# Editing a minibinder against AlgA

The target is the alginate biosynthesis protein AlgA from Variovorax, or possibly one domain of it: MKPGEALSLQYHHKRAEHWVVVQGTAIVQIGDVEHKTLPGEYRYIPLKEKHRLTNIGQDELVLIEVQCGSYLGEDDIVRLVDTYGRV

The starting design is an 84-residue minibinder: QKHLRAIRLMVESAKKQFEAEKEKGKDSAFPVGARLRFLKGKKYFSEKGAKVEAKPKEVKSPEEMEEYLMKMSLKMLELALKQQ

The two are predicted to dock like this:
Amino acid sequence: MKPGEALSLQYHHKRAEHWVVVQGTAIVQIGDVEHKTLPGEYRYIPLKEKHRLTNIGQDELVLIEVQCGSYLGEDDIVRLVDTYGRV
Amino acid sequence: QKHLRAIRLMVESAKKQFEAEKEKGKDSAFPVGARLRFLKGKKYFSEKGAKVEAKPKEVKSPEEMEEYLMKMSLKMLELALKQQ
Repeated sequence: MKPGEALSLQYHHKRAEHWVVVQGTAIVQIGDVEHKTLPGEYRYIPLKEKHRLTNIGQDELVLIEVQCGSYLGEDDIVRLVDTYGRV
Repeated sequence: QKHLRAIRLMVESAKKQFEAEKEKGKDSAFPVGARLRFLKGKKYFSEKGAKVEAKPKEVKSPEEMEEYLMKMSLKMLELALKQQ
């Protein structure tokens, strides 16, 4: 993933997601709250909840992502335009 | 280890999600997929990279879900640690 990409805020209609960070340092946005997430930490992203993953470290960010739901197709995605995308 | 503890917490959360869906009277299998992502750099990004991916599995019980998720997550953890 390239640094500086800004179109990651998204949600899914038919799946929830579970993230474990293995290496690196992330900001995980869930709803309107940002969570600094370190190796060995877990985040749960509920069904239909907006979320965004950001690598804020200098090293490669590595995580395990588990998707659970009635439909796991890649076309189940709603990408949100941040209303403050200039900031 | 922190990684193992986090994986177990994730699996327990997923099992609770499965049980909640089953209580609503749904009898269909609950598809489960696992993916390992490698991401570099800083700032926000729009997509999750996929370097290693397990194909989705339909699970029919919390026990089956735990077996699948533990197996795949531990395999991916090993792969991630060897990539350092």

The site is mostly β-sheet. The binder's first strand pairs with the backbone of target L61 to G69, and the following loop passes target N55. Two binder helices cover the sheet's largely hydrophobic face, including target V20, V22, Y42, I64 and V66.

All structures and outcomes here are computed, not measured, and real binding may differ. Each round starts from the best design so far and is compared with it.

## Round 1

We log K to T at position 43 and K to L at position 48, and predicted affinity is maintained. Binder residue 43 only brushes the target before and after, and residue 48 has no lasting contact, so little seems to be at stake. Neither edit is kept.

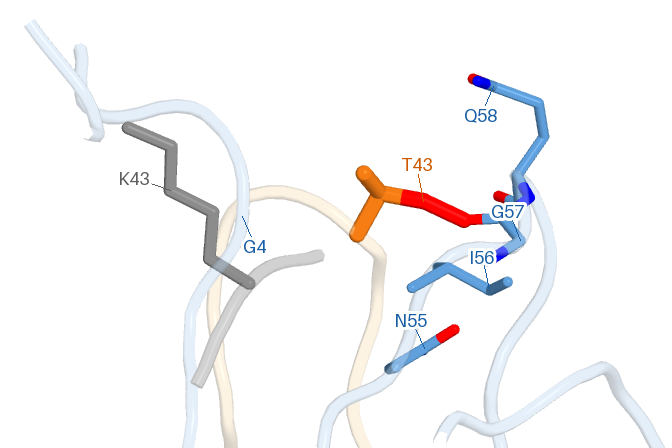
K to T at position 43, with the old binder laid onto the new pose, showing the old side chain in gray, the new in orange and target G4 and N55 to Q58 in blue. In every panel, a dashed line is a polar contact in that particular model; the text goes by what most predictions agree on, which may be fewer bonds.

## Round 2

The short version for P to E at position 31 and R to I at position 35: likely better binding. Both positions keep their backbone hydrogen bonds, to target G69 and E65 respectively, while contact with target S70 and a salt bridge to target E74 disappear. The contacts do not explain the gain, but removing proline and adding β-branched isoleucine may steady the strand. Both edits carry forward.

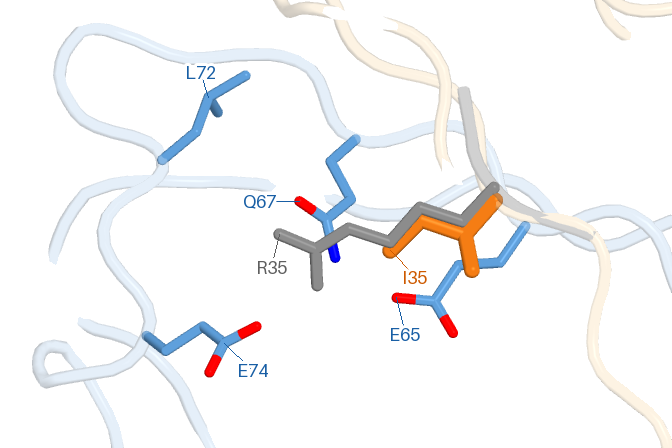
R to I at position 35, with target E65, Q67, L72 and E74.

## Round 3

Applied to this binder, G to P at position 41 and Y to E at position 44 are predicted to be neutral for binding. The proline rests against target Q58 and D59, and binder K40 takes over the backbone hydrogen bond to target N55. Position 44 loses touch with target T54, perhaps offsetting any gain. The pair is set aside.

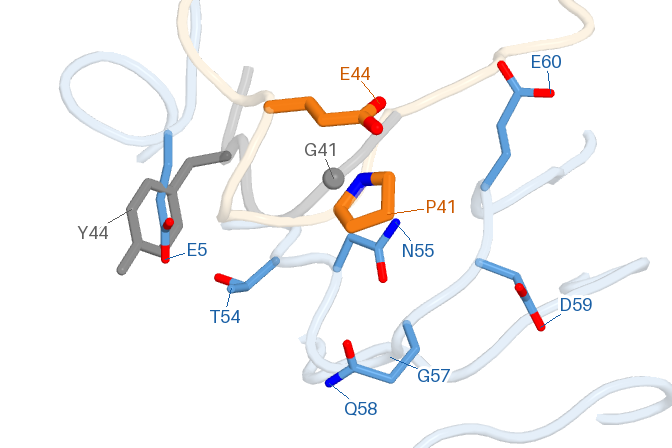
G to P at position 41 and Y to E at position 44, with target T54, N55, Q58 and D59.

## Round 4

The variant with G to P at position 41 and F to L at position 45 shows unchanged predicted binding. Proline again meets target Q58 and D59, while position 45, previously free, just grazes target E5. These additions appear insufficient, and neither edit is kept.

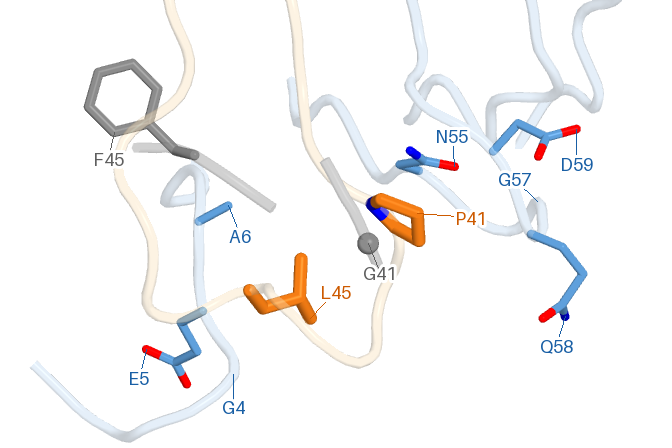
G to P at position 41 and F to L at position 45, with target E5, N55, Q58 and D59.

## Round 5

Together, L to I at position 39, G to P at position 41, K to E at position 43 and Y to E at position 44 make predicted binding stronger. Binder residue 39 shifts its side-chain contacts from target L53 to N55 and L61. The backbones of binder K40, K42 and E43 now hydrogen-bond to target N55, and binder E44 bonds to target S8 despite the nearby negative charge of target E5.

The edits at 41 and 44 are neutral as a pair in round 3, suggesting that those at 39 or 43 help seat the loop, alone or in combination. All four carry forward.

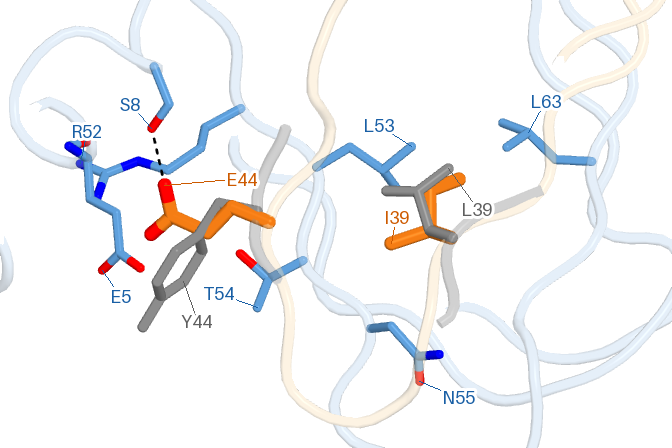
Y to E at position 44 and L to I at position 39, with target E5, S8, L53, T54 and N55.

## Round 6

We log K to V at position 42 and S to Y at position 73, and computed affinity holds steady. Valine gives up lysine's hydrogen bonds to target N55 and I56, while tyrosine leans on target V20 and I64, making more contact than serine. Loss and gain may cancel, and neither edit is kept.

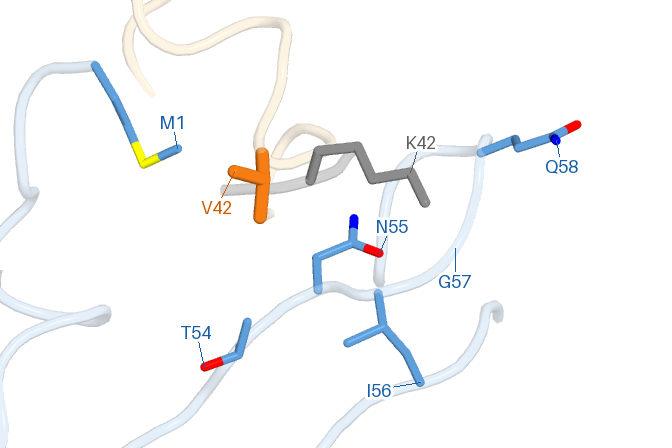
K to V at position 42, with target T54, N55 and I56.

## Round 7

The short version for K to N at position 40 and E to Y at position 47: likely worse binding. Position 40 retains its backbone bond to target N55. Tyrosine lies against target R79 but cannot replace glutamate's salt bridge to it, and binder E44 loses its bond to target S8. These polar losses may explain the drop. Both edits are discarded.

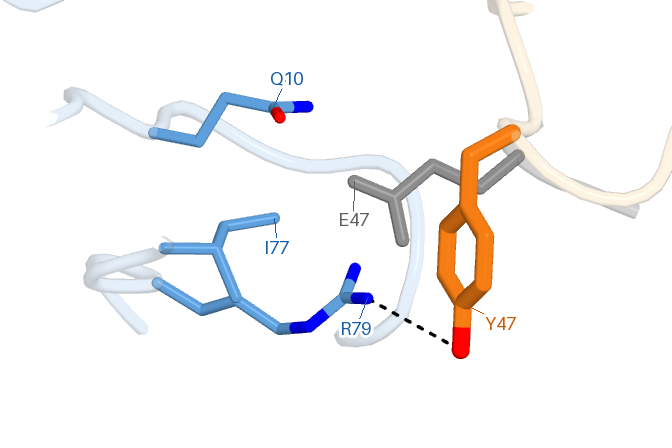
E to Y at position 47, with target Q10, I77 and R79.

## Round 8

Applied together, K to L at position 2, V to N at position 32, E to Q at position 44 and A to S at position 80 are predicted to be highly detrimental to binding. The binder shifts, moving residue 44 from target S8 and T54 to L63. Binder residues 17 and 32 lose target C68, and residue 2 loosens from target P39 and G40. Asparagine may suit the strand poorly, but no single cause is isolated. None is kept.

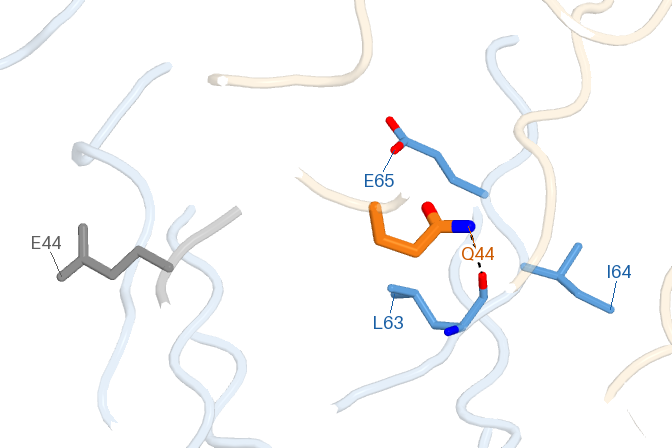
E to Q at position 44, with the old binder laid onto the new pose, beside target L63, I64 and E65.

## Round 9

The variant with I to F at position 7, R to A at position 37, E to Q at position 44 and A to L at position 80 shows poorer predicted binding. Binder F7 and L80 add contacts with target V20 and V62 respectively, and Q44 keeps the bond to target S8. Alanine, however, forfeits arginine's salt bridge to target E65 and its side-chain contact with target L63, which may outweigh the additions. All four are dropped.

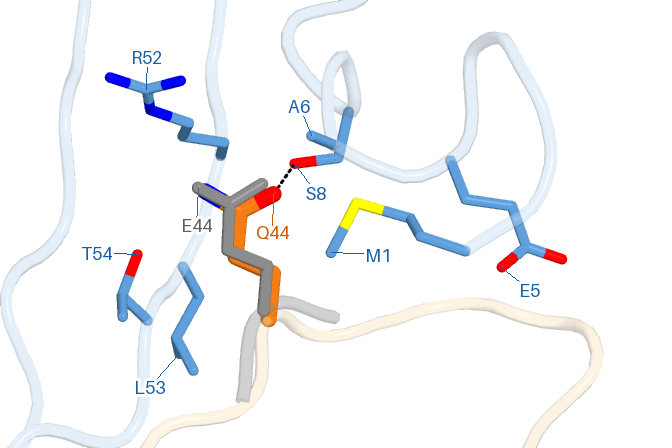
E to Q at position 44, with target E5, S8 and T54.

## Round 10

S to G at position 13 with F to L at position 30 makes modelled binding stronger. Leucine covers target C68 and G69 as phenylalanine does. Glycine surrenders serine's hydrogen bond to target Y42, while binder L9 comes against that ring. Glycine usually destabilizes helices, but here it may let the helix settle better; the contacts give no clear answer. Both edits carry forward.

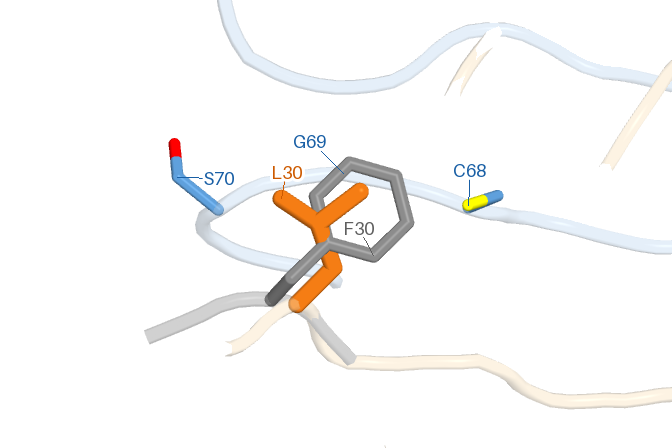
F to L at position 30, with target C68, G69 and S70.

## Round 11

We log R to K at position 37 and L to F at position 69, and predicted affinity worsens sharply. Lysine preserves the salt bridge to target E65 but not arginine's close fit against target L63 and E65. Phenylalanine keeps target V66 and reaches target H18, which binder A14 loses, suggesting crowding. Either edit could be responsible, and neither is kept.

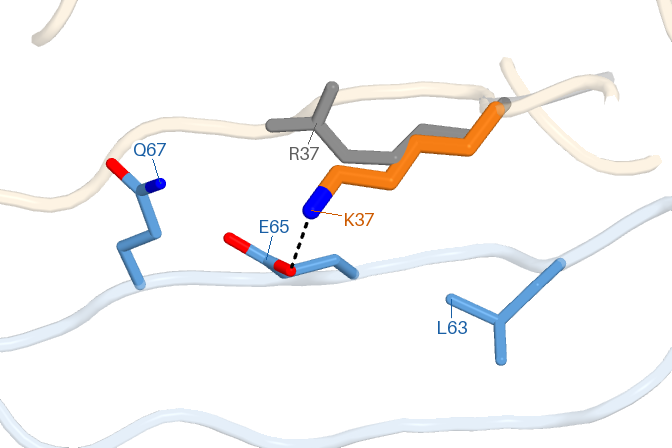
R to K at position 37, with target L63, E65 and Q67.

## Round 12

The short version for I to R at position 35 and F to K at position 38: likely worse binding. Arginine adds a salt bridge to target E65, while binder K40 loses one to target E60. Position 38 still touches target E60 and V62, but lysine probably covers the valine less well than an aromatic ring, and losing isoleucine may weaken the strand. Both edits are dropped.

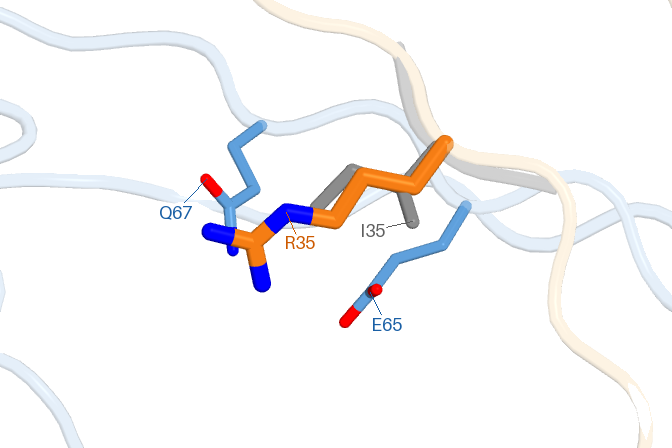
I to R at position 35, with target E65 and Q67.

## Round 13

Applied to this binder, A to I at position 6 and V to H at position 32 are predicted to harm binding greatly. The variant cannot be placed reliably, so its contacts are unknown. Binder A6 ordinarily nestles against target V20 and G40, where isoleucine may not fit, though histidine could also disturb the strand. Neither edit is kept.

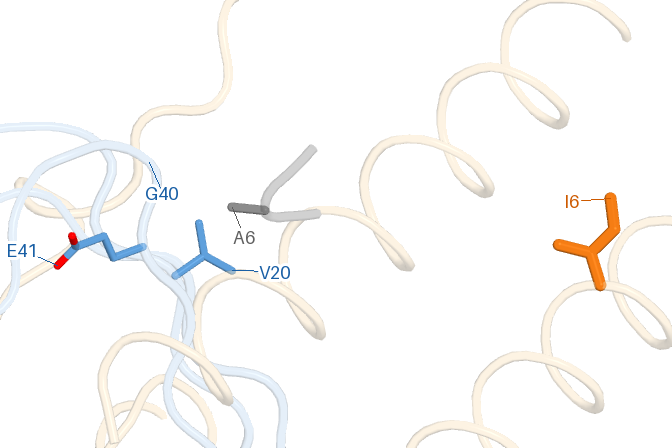
A to I at position 6, with the variant laid onto the earlier design's pose, beside target V20, G40 and E41.

## Round 14

The variant with L to T at position 30 and R to Y at position 37 shows poorer computed binding. Threonine retains target G69 but loses C68. Tyrosine lies along target L63 and E65 as arginine does, without the salt bridge. Either loss could matter, and both edits are discarded.

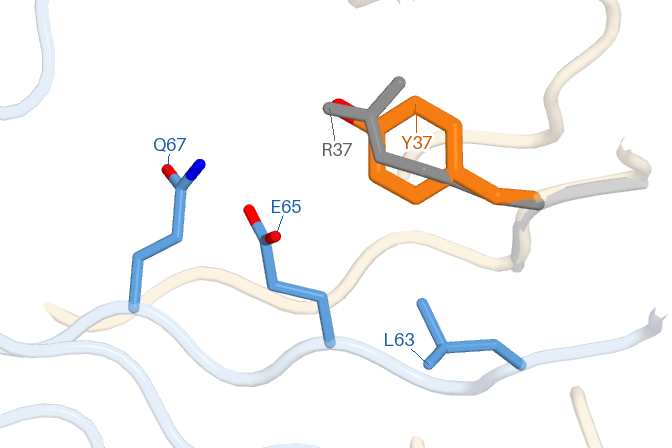
R to Y at position 37, with target L63, E65 and Q67.

## Round 15

E to N at position 21 with M to V at position 76 makes expected binding much weaker. Position 21 loses a faint contact with target L47, position 76 still meets target I64, and binder M65 leaves target C68. Such small changes hardly explain the fall, although both new residues are poorer helix formers. Neither is kept.

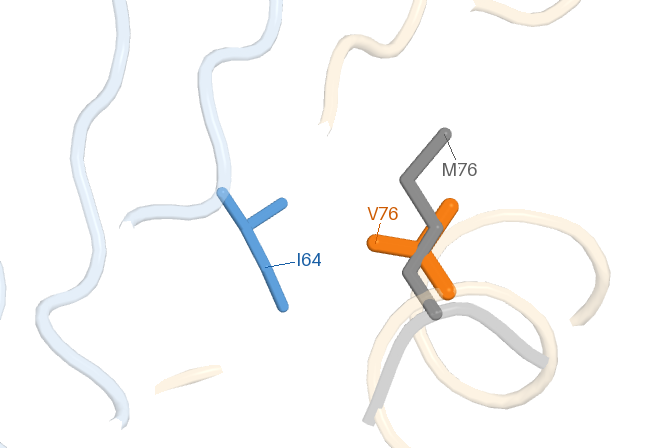
M to V at position 76, with target I64.

## Round 16

We log E to D at position 21 and S to K at position 73, and predicted affinity falls steeply. Aspartate, another poor helix former, no longer grazes target L47. Lysine presses on target I64, which serine only skims. Since bulky tyrosine is tolerated at 73 in round 6, charge against this hydrophobic patch seems a likelier problem than size. Both edits are dropped.

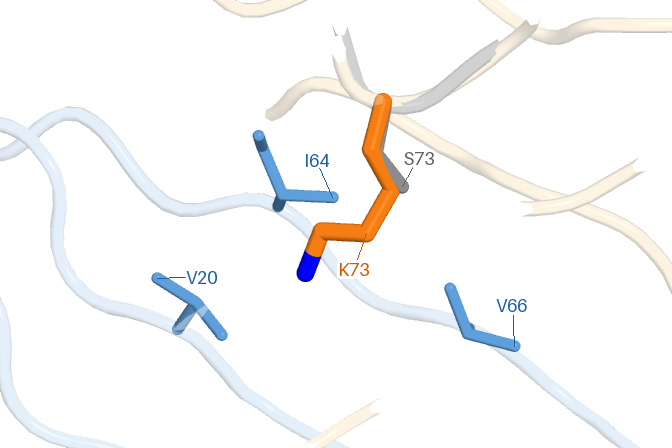
S to K at position 73, with target V20, I64 and V66.

## Round 17

The short version for G to S at position 13 and I to W at position 39: likely much worse binding. Serine returns to target Y42 without its earlier hydrogen bond. Tryptophan keeps isoleucine's contacts with target L53, N55 and L61, but binder K40 loses its salt bridge to target E60, and binder M65 leaves target C68. Added bulk at either position may strain the fit. Neither edit is kept.

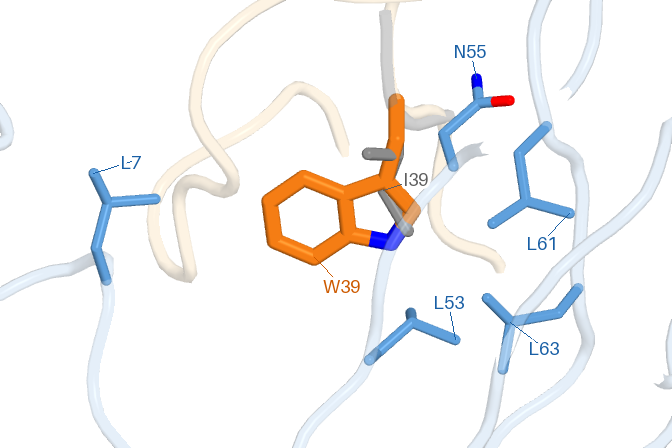
I to W at position 39, with target L7, L53, N55, L61 and L63.

## The resulting design

The best design overall comes from round 10: QKHLRAIRLMVEGAKKQFEAEKEKGKDSALEVGAILRFIKPKEEFSEKGAKVEAKPKEVKSPEEMEEYLMKMSLKMLELALKQQ

It combines the edits of rounds 2, 5 and 10, has a confidently modelled interface, and is predicted to bind far better than the start.

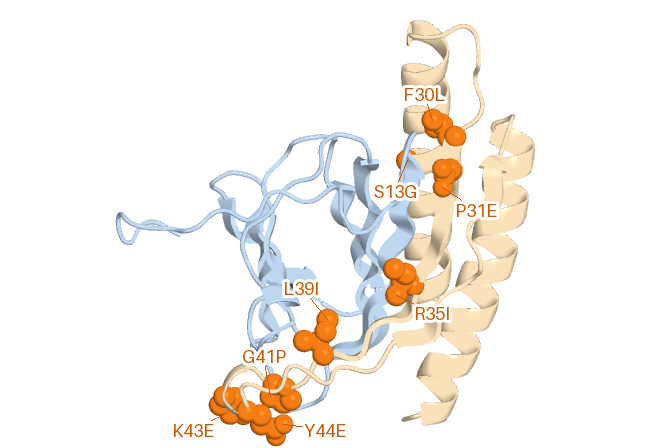
The whole final complex, with the target in pale blue, the binder in pale orange and side chains that differ from the start as orange spheres.

## What this target wants

The predictions favor a binder strand whose backbone at positions 31, 33, 35, 37 and 39 pairs with target G69, Q67, E65, L63 and L61, followed by a loop whose backbone grips target N55. Because every round combines edits, side-chain preferences remain inferences.

Along the binder strand, they favor leucine at 30, glutamate over proline at 31, isoleucine at 35 and 39, and phenylalanine at 38. Arginine at 37 offers both a close fit and a salt bridge to target E65, and every variant replacing it fares worse. On the helices, they favor small residues at 6 and 13, a hydrogen-bonding glutamine at 17, and hydrophobic M10, M65, L69, M76 and L77 over the target's sheet.

The predictions argue against extra bulk at binder positions 6, 39 and 69, polar replacements for valine at 32, lysine at 38 or 73, and poor helix formers at 21 and 76.